Side-chain swaps in an antibody Fv modelled against a YheU family protein

The starting design is an antibody Fv, made of heavy and light variable domains, that finds no well-defined position on its target, a YheU family protein from Planctomycetota. All structures and binding outcomes here are computed, not measured.

Target sequence: MKIPHTQVSAEALRAIVEEFVTRDGTDYTHVAQRISDVYGLLKTGDAELHFDAETNSCNIVMRST

Starting design: VH: EVKLVESGGDLVKPGGSLKLSCAASGFTFSSYLMSWVRQTPDKRLEWVATINRDGSNTYYPDSVKGRFTISRDNAKNTLYLQMSSLKSEDTAMYYCARDDKGKAFIYEYWGQGTTVTVSS VL: DIELTQSPSSLTVTAGEKVTMSCKSSQSLYDEVIRKNELTWYQQKPGQPPKLLIYWASNRASGVPDRFTGSGSGRDFTLTISSVQAEDLAVYYCQNDDTIPITFGAGTKLELK

Binder residues are prefixed H: (heavy) or L: (light), and unprefixed residues belong to the target. Numbering is sequential along each chain. Each variant is built from and compared with the working design, the best so far.

For the H:L33->W variant, in CDR-H1, the predicted strength of binding shrinks. Neither leucine nor the bulkier tryptophan yields a reliable pose, so contacts cannot explain the decline.

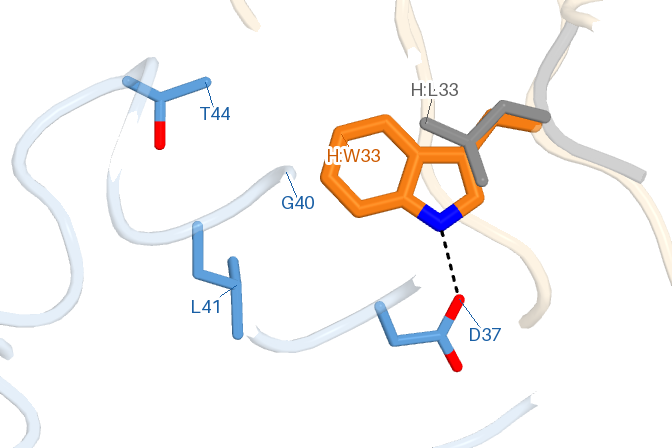
H:L33->W near target D37, G40, L41 and T44, with the old binder laid onto the new pose and, as in all close-ups, the old side chain gray, the new one orange and target residues blue. Throughout, dashed lines are the polar contacts of just the one model drawn; the text goes by what most predictions agree on, which may be fewer bonds.

With H:R53->D, in CDR-H2, modelled affinity improves. The Fv now settles into a defined pose, with the aspartate lying against N56, a strand residue, and hydrogen bonding to it. A short hydrogen-bond acceptor plausibly suits this amide better than a long, positive arginine. The variant becomes the working design.

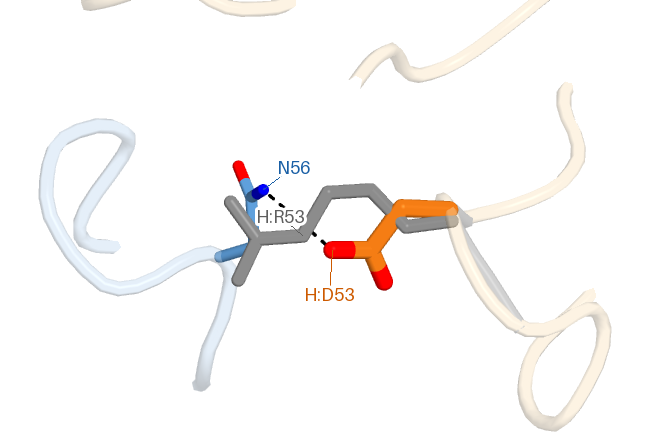
H:R53->D beside target N56, with the old binder laid onto the new pose.

H:L33->G is likely to be highly detrimental to binding. In the working design, the leucine rests against F51 and N56. Glycine has no side chain to offer them, and the pose becomes uncertain, suggesting that this packing helps seat the heavy chain.

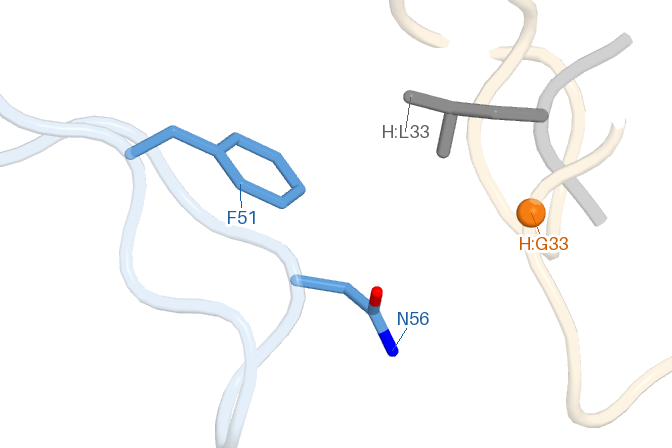
H:L33->G with target F51 and N56.

The complex bearing H:S31->G + H:N57->S + H:T58->K + L:D31->Y is likely much looser. The original heavy-chain residues only graze N56, A12 and Q7, respectively, whereas L:D31, in CDR-L1, hydrogen bonds to H50 and the M1 backbone. No dependable pose remains. Losing the aspartate is a plausible cause, but the swaps are not tested separately.

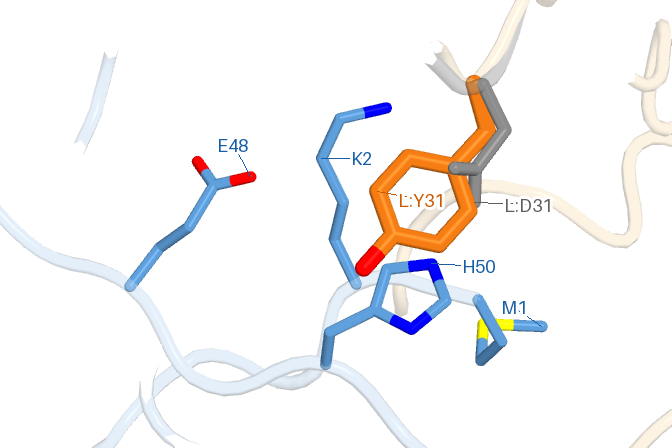
L:D31->Y near target M1, K2, E48 and H50, with the variant laid onto the earlier design's pose.

For L:I100->Y, in CDR-L3, the computed strength of binding stays about the same. Tyrosine keeps the isoleucine's packing against I3, P4 and Q7, and adds hydrogen bonding to Q7 and a main-chain link with K2. However, L:D31 loses its bond to M1 and L:T99 lets go of K2. Gains and losses may cancel, and the swap is not kept.

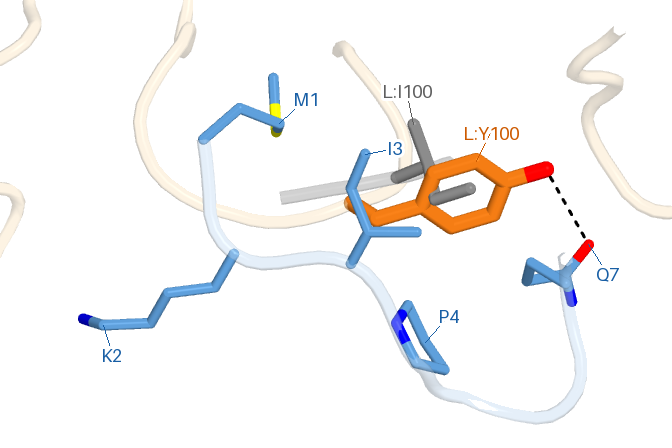
L:I100->Y with target M1, K2, I3, P4 and Q7.

With H:L33->N, predicted affinity declines. Asparagine is close to leucine in size but polar, and the complex loses its defined pose. Together with the tryptophan and glycine results, this suggests that the position favors a medium-sized hydrophobic side chain.

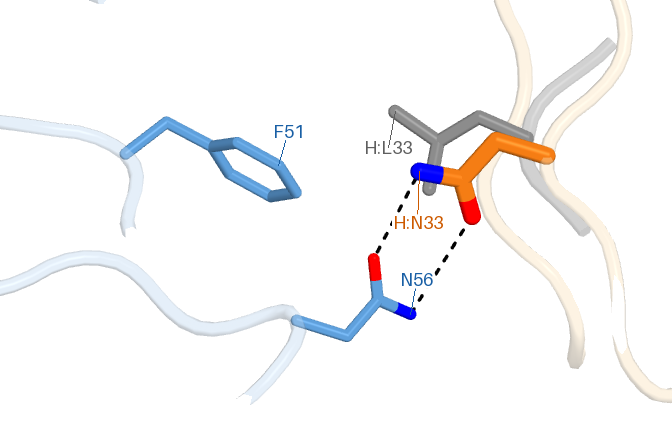
H:L33->N with target F51 and N56.

H:N57->L + H:Y59->L + L:A61->H + L:I100->L is likely to be highly beneficial for binding. In CDR-H2, where asparagine only brushed A12, H:L57 packs against V8 and F51, and H:L59 keeps the tyrosine's contact with I3. L:L100 lies against M1 and I3 and pairs its backbone with that of K2. Position L:61, in CDR-L2, makes no lasting contact before or after.

Elsewhere, H:F105 reaches F51, L:I102 reaches M1, and H:N52 bonds to the N56 backbone, while L:T99 loses its bond to K2. Better coverage of the target's hydrophobic residues probably explains the gain, though no single swap can be credited. All four enter the working design.

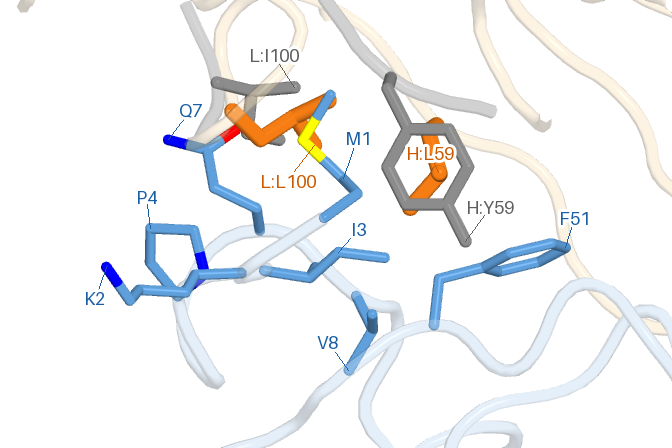
L:I100->L and H:Y59->L with target M1, K2, I3, P4, Q7, V8 and F51.

The complex bearing H:F105->L, in CDR-H3, is likely looser. Phenylalanine spans M1 and F51, but leucine reaches only M1, and the bond from H:N52 to N56 also disappears. The aromatic ring appears to be what bridges the target's N terminus and its strand.

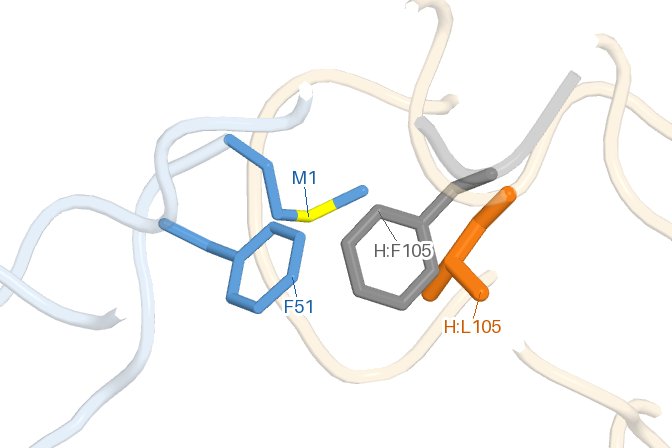
H:F105->L with target M1 and F51.

For L:Y30->P, in CDR-L1, the modelled strength of binding shrinks sharply. The tyrosine has only a glancing contact with K2, yet with proline the neighboring L:D31 loses its bond to M1, and H:S31 and H:D53 lose theirs to N56. The effect is probably indirect: proline restricts the backbone and may reshape the loop enough to shift the whole Fv.

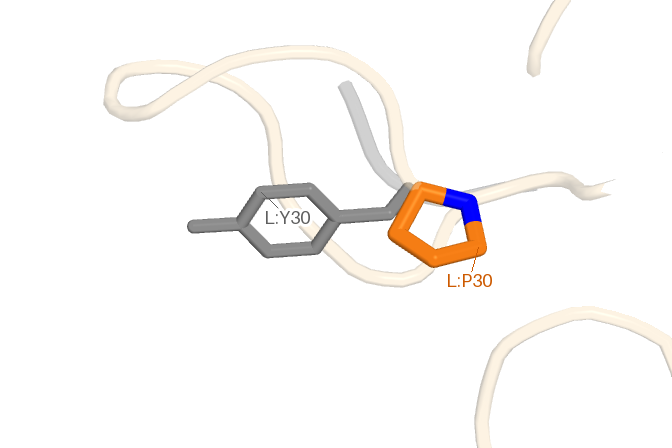
L:Y30->P, with no target residue close enough to be drawn.

With L:D98->Q, in CDR-L3, computed affinity improves. Glutamine gives up the aspartate's salt bridge with K2 but keeps the main-chain pairing. L:T99 regains its bond to the K2 backbone, while L:L100 loses its own and gains packing against P4. H:D53 now bonds to N56 through its backbone, and H:S31 releases that residue.

These exchanges do not clearly explain the gain, though an exposed salt bridge may be worth little once the cost of shedding water is paid. The swap joins the working design.

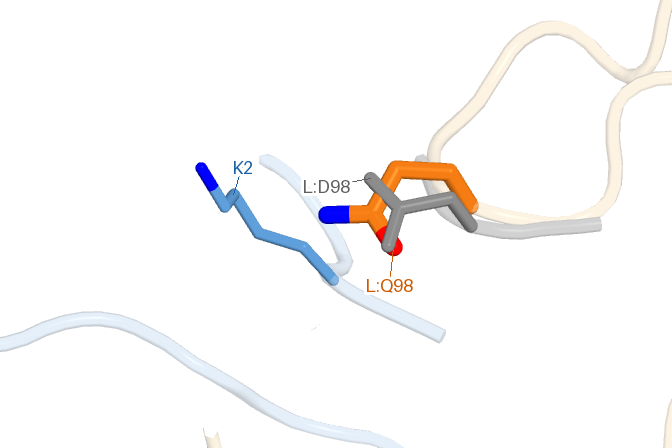
L:D98->Q beside target K2.

H:L59->Y, which restores the starting residue, is likely detrimental to binding. Both side chains touch I3, but with tyrosine H:L57 loses V8 and H:N52 loses its bond to the N56 backbone, despite some new packing elsewhere. The larger ring may nudge CDR-H2 out of place. This isolated reversal supports leucine here.

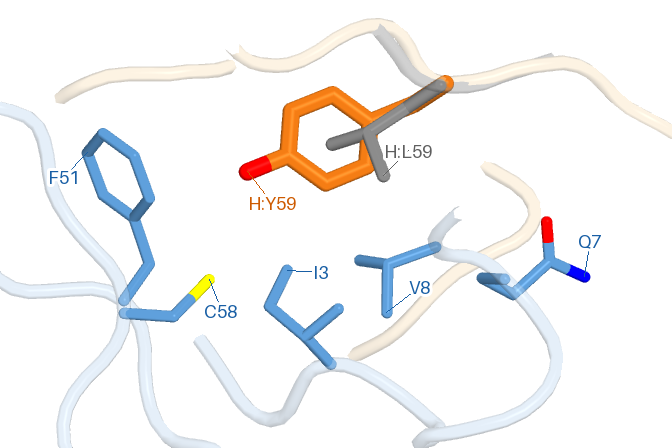
H:L59->Y with target I3, Q7, V8, F51 and C58.

The complex bearing H:G102->W + L:E38->Y + L:Q98->V + L:T99->S is likely much looser, and its pose is unresolved. In the working design, L:E38 bonds to the backbone of M1, and L:Q98 and L:T99 to that of K2, while H:G102 just skims A53. Either a disturbed grip on the N terminus or crowding by tryptophan could be responsible.

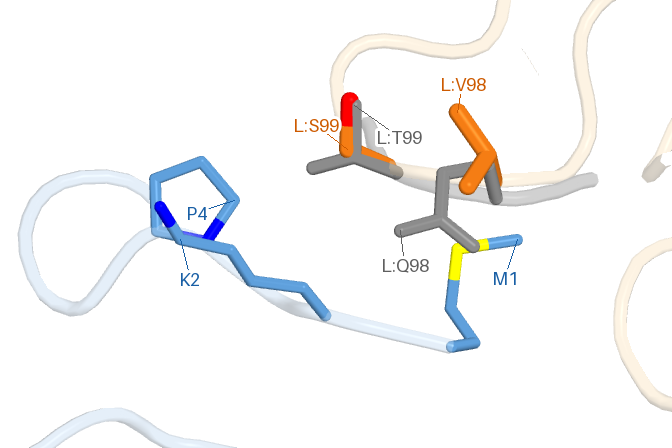
L:T99->S and L:Q98->V with target M1, K2 and P4.

For L:L100->N, the expected strength of binding shrinks. Leucine covers M1, I3 and P4, whereas asparagine packs against I3 alone. It gains a main-chain bond with K2, but L:T99 loses its own. Since tyrosine earlier matched isoleucine here, a broad nonpolar surface may matter more than one exact shape.

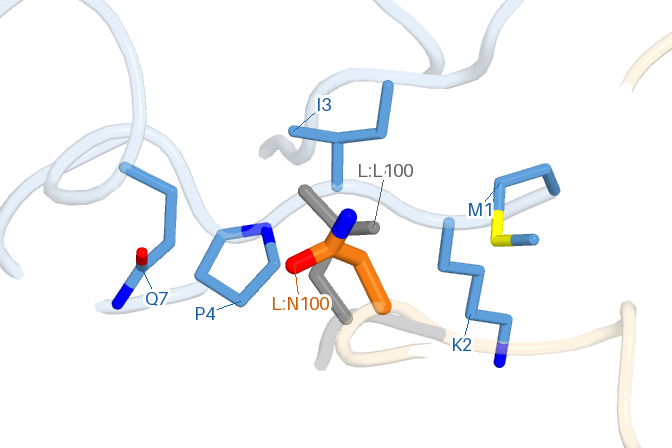
L:L100->N with target M1, K2, I3, P4 and Q7.

With H:L33->K + H:N52->F + H:D53->I + H:L59->I, predicted affinity declines steeply, and the model no longer places the Fv with confidence. The swaps put a charge where leucine met F51, make both polar partners of N56 hydrophobic, and change the branching next to I3. The first two changes look chemically mismatched, but their shares of the loss are unknown.

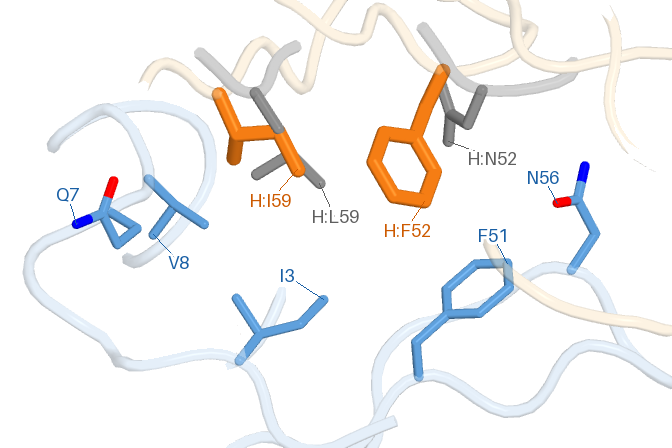
H:L59->I and H:N52->F with target I3, Q7, V8, F51 and N56.

H:Y32->R + H:G102->S + H:F105->V + L:L100->Q is likely detrimental to binding. The first two positions remain marginal, near N56 and A53. Valine at H:105 loses F51, glutamine at L:100 loses M1 and P4, and both L:D31 and L:E38 lose their bonds to M1. The lost packing echoes the single swaps at H:105 and L:100, although neither is isolated here.

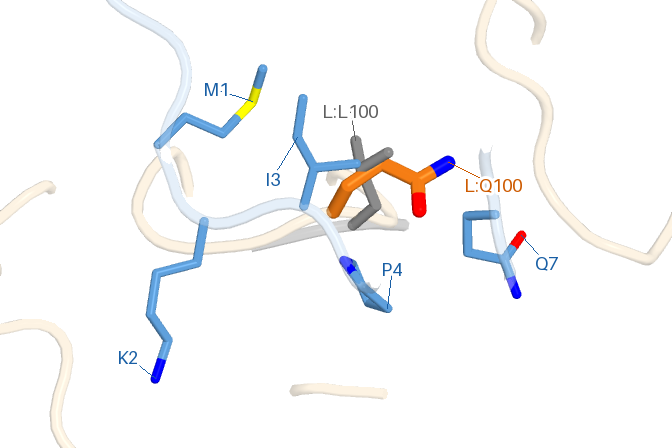
L:L100->Q with target M1, K2, I3, P4 and Q7.

The complex bearing H:L59->M + H:F105->H + L:I34->A + L:L100->V is likely much looser, with no settled pose. L:I34 was only on the fringe of H50, but the other three residues covered M1, I3, P4 and F51 between them. A more polar ring at H:105 and a shorter side chain at L:100 may together erode that hydrophobic contact.

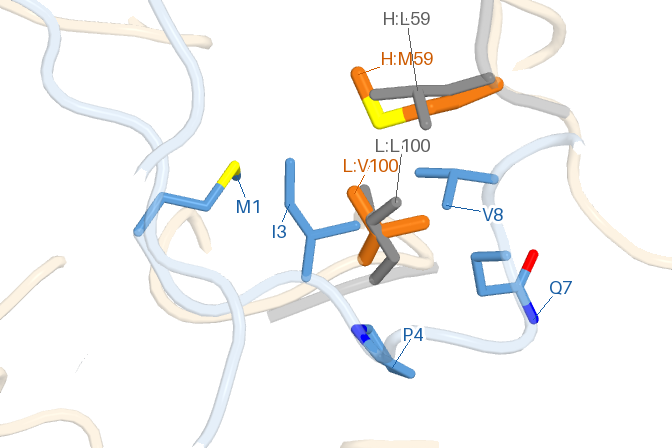
L:L100->V and H:L59->M with target M1, I3, P4, Q7 and V8.

For H:N52->S + H:D53->R + L:V33->L + L:L100->I, the computed strength of binding shrinks greatly, and the pose is again uncertain. The swaps replace both partners of N56, enlarge the valine that sits against H50 and V61, and alter the contact with M1, I3 and P4. The return of arginine is a reasonable suspect given the earlier result at H:53, but the other swaps may contribute.

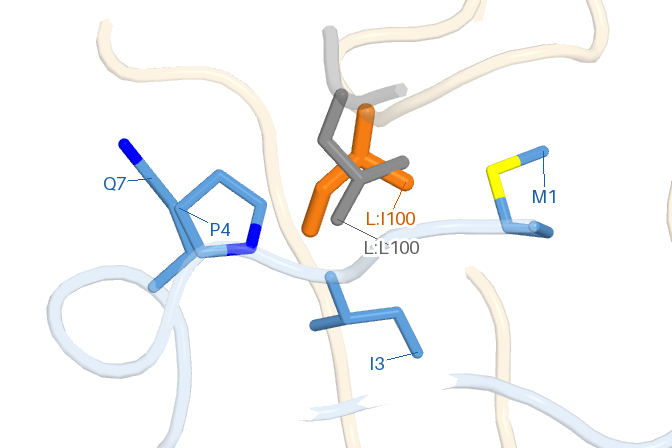
L:L100->I with target M1, I3, P4 and Q7.

The best design overall carries H:R53->D + H:N57->L + H:Y59->L + L:A61->H + L:D98->Q + L:I100->L. It is predicted to bind far better than the starting design, although confidence in its modelled interface is only moderate.

Final design: VH: EVKLVESGGDLVKPGGSLKLSCAASGFTFSSYLMSWVRQTPDKRLEWVATINDDGSLTLYPDSVKGRFTISRDNAKNTLYLQMSSLKSEDTAMYYCARDDKGKAFIYEYWGQGTTVTVSS VL: DIELTQSPSSLTVTAGEKVTMSCKSSQSLYDEVIRKNELTWYQQKPGQPPKLLIYWASNRHSGVPDRFTGSGSGRDFTLTISSVQAEDLAVYYCQNDQTLPITFGAGTKLELK

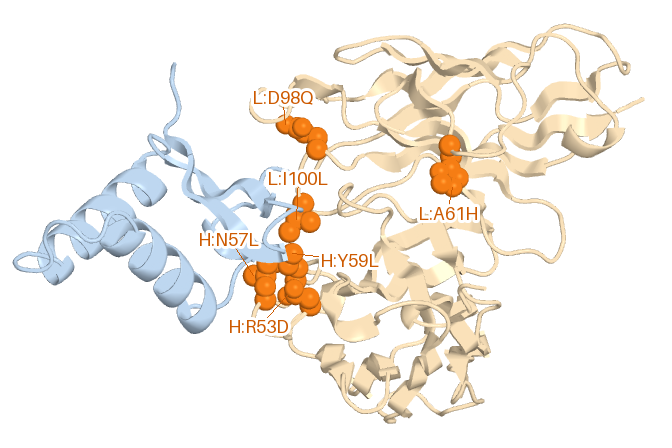
The whole final complex, with the target pale blue, the binder pale orange and side chains that differ from the start shown as orange spheres.

The predictions favor a binder that covers the target's hydrophobic N-terminal residues together with the strand residue F51. Leucine suits H:33 against F51, H:59 against I3, and L:100 against M1, I3 and P4, while phenylalanine at H:105 bridges M1 and F51. H:L57 extends this surface to V8, though it is never tested alone.

Around that patch, the modelled interface favors polar partners. The short side chains of H:N52 and H:D53 sit at N56, the acidic L:D31 and L:E38 bond to the M1 backbone, and L:Q98 and L:T99 hold the K2 backbone. A salt bridge to K2 appears unnecessary, with glutamine preferred to aspartate at L:98.

The predictions argue against glycine, asparagine or tryptophan at H:33, arginine at H:53, tyrosine at H:59, a smaller aliphatic residue at H:105, a polar amide at L:100, and proline at L:30, where even a residue with little target contact appears to support the pose.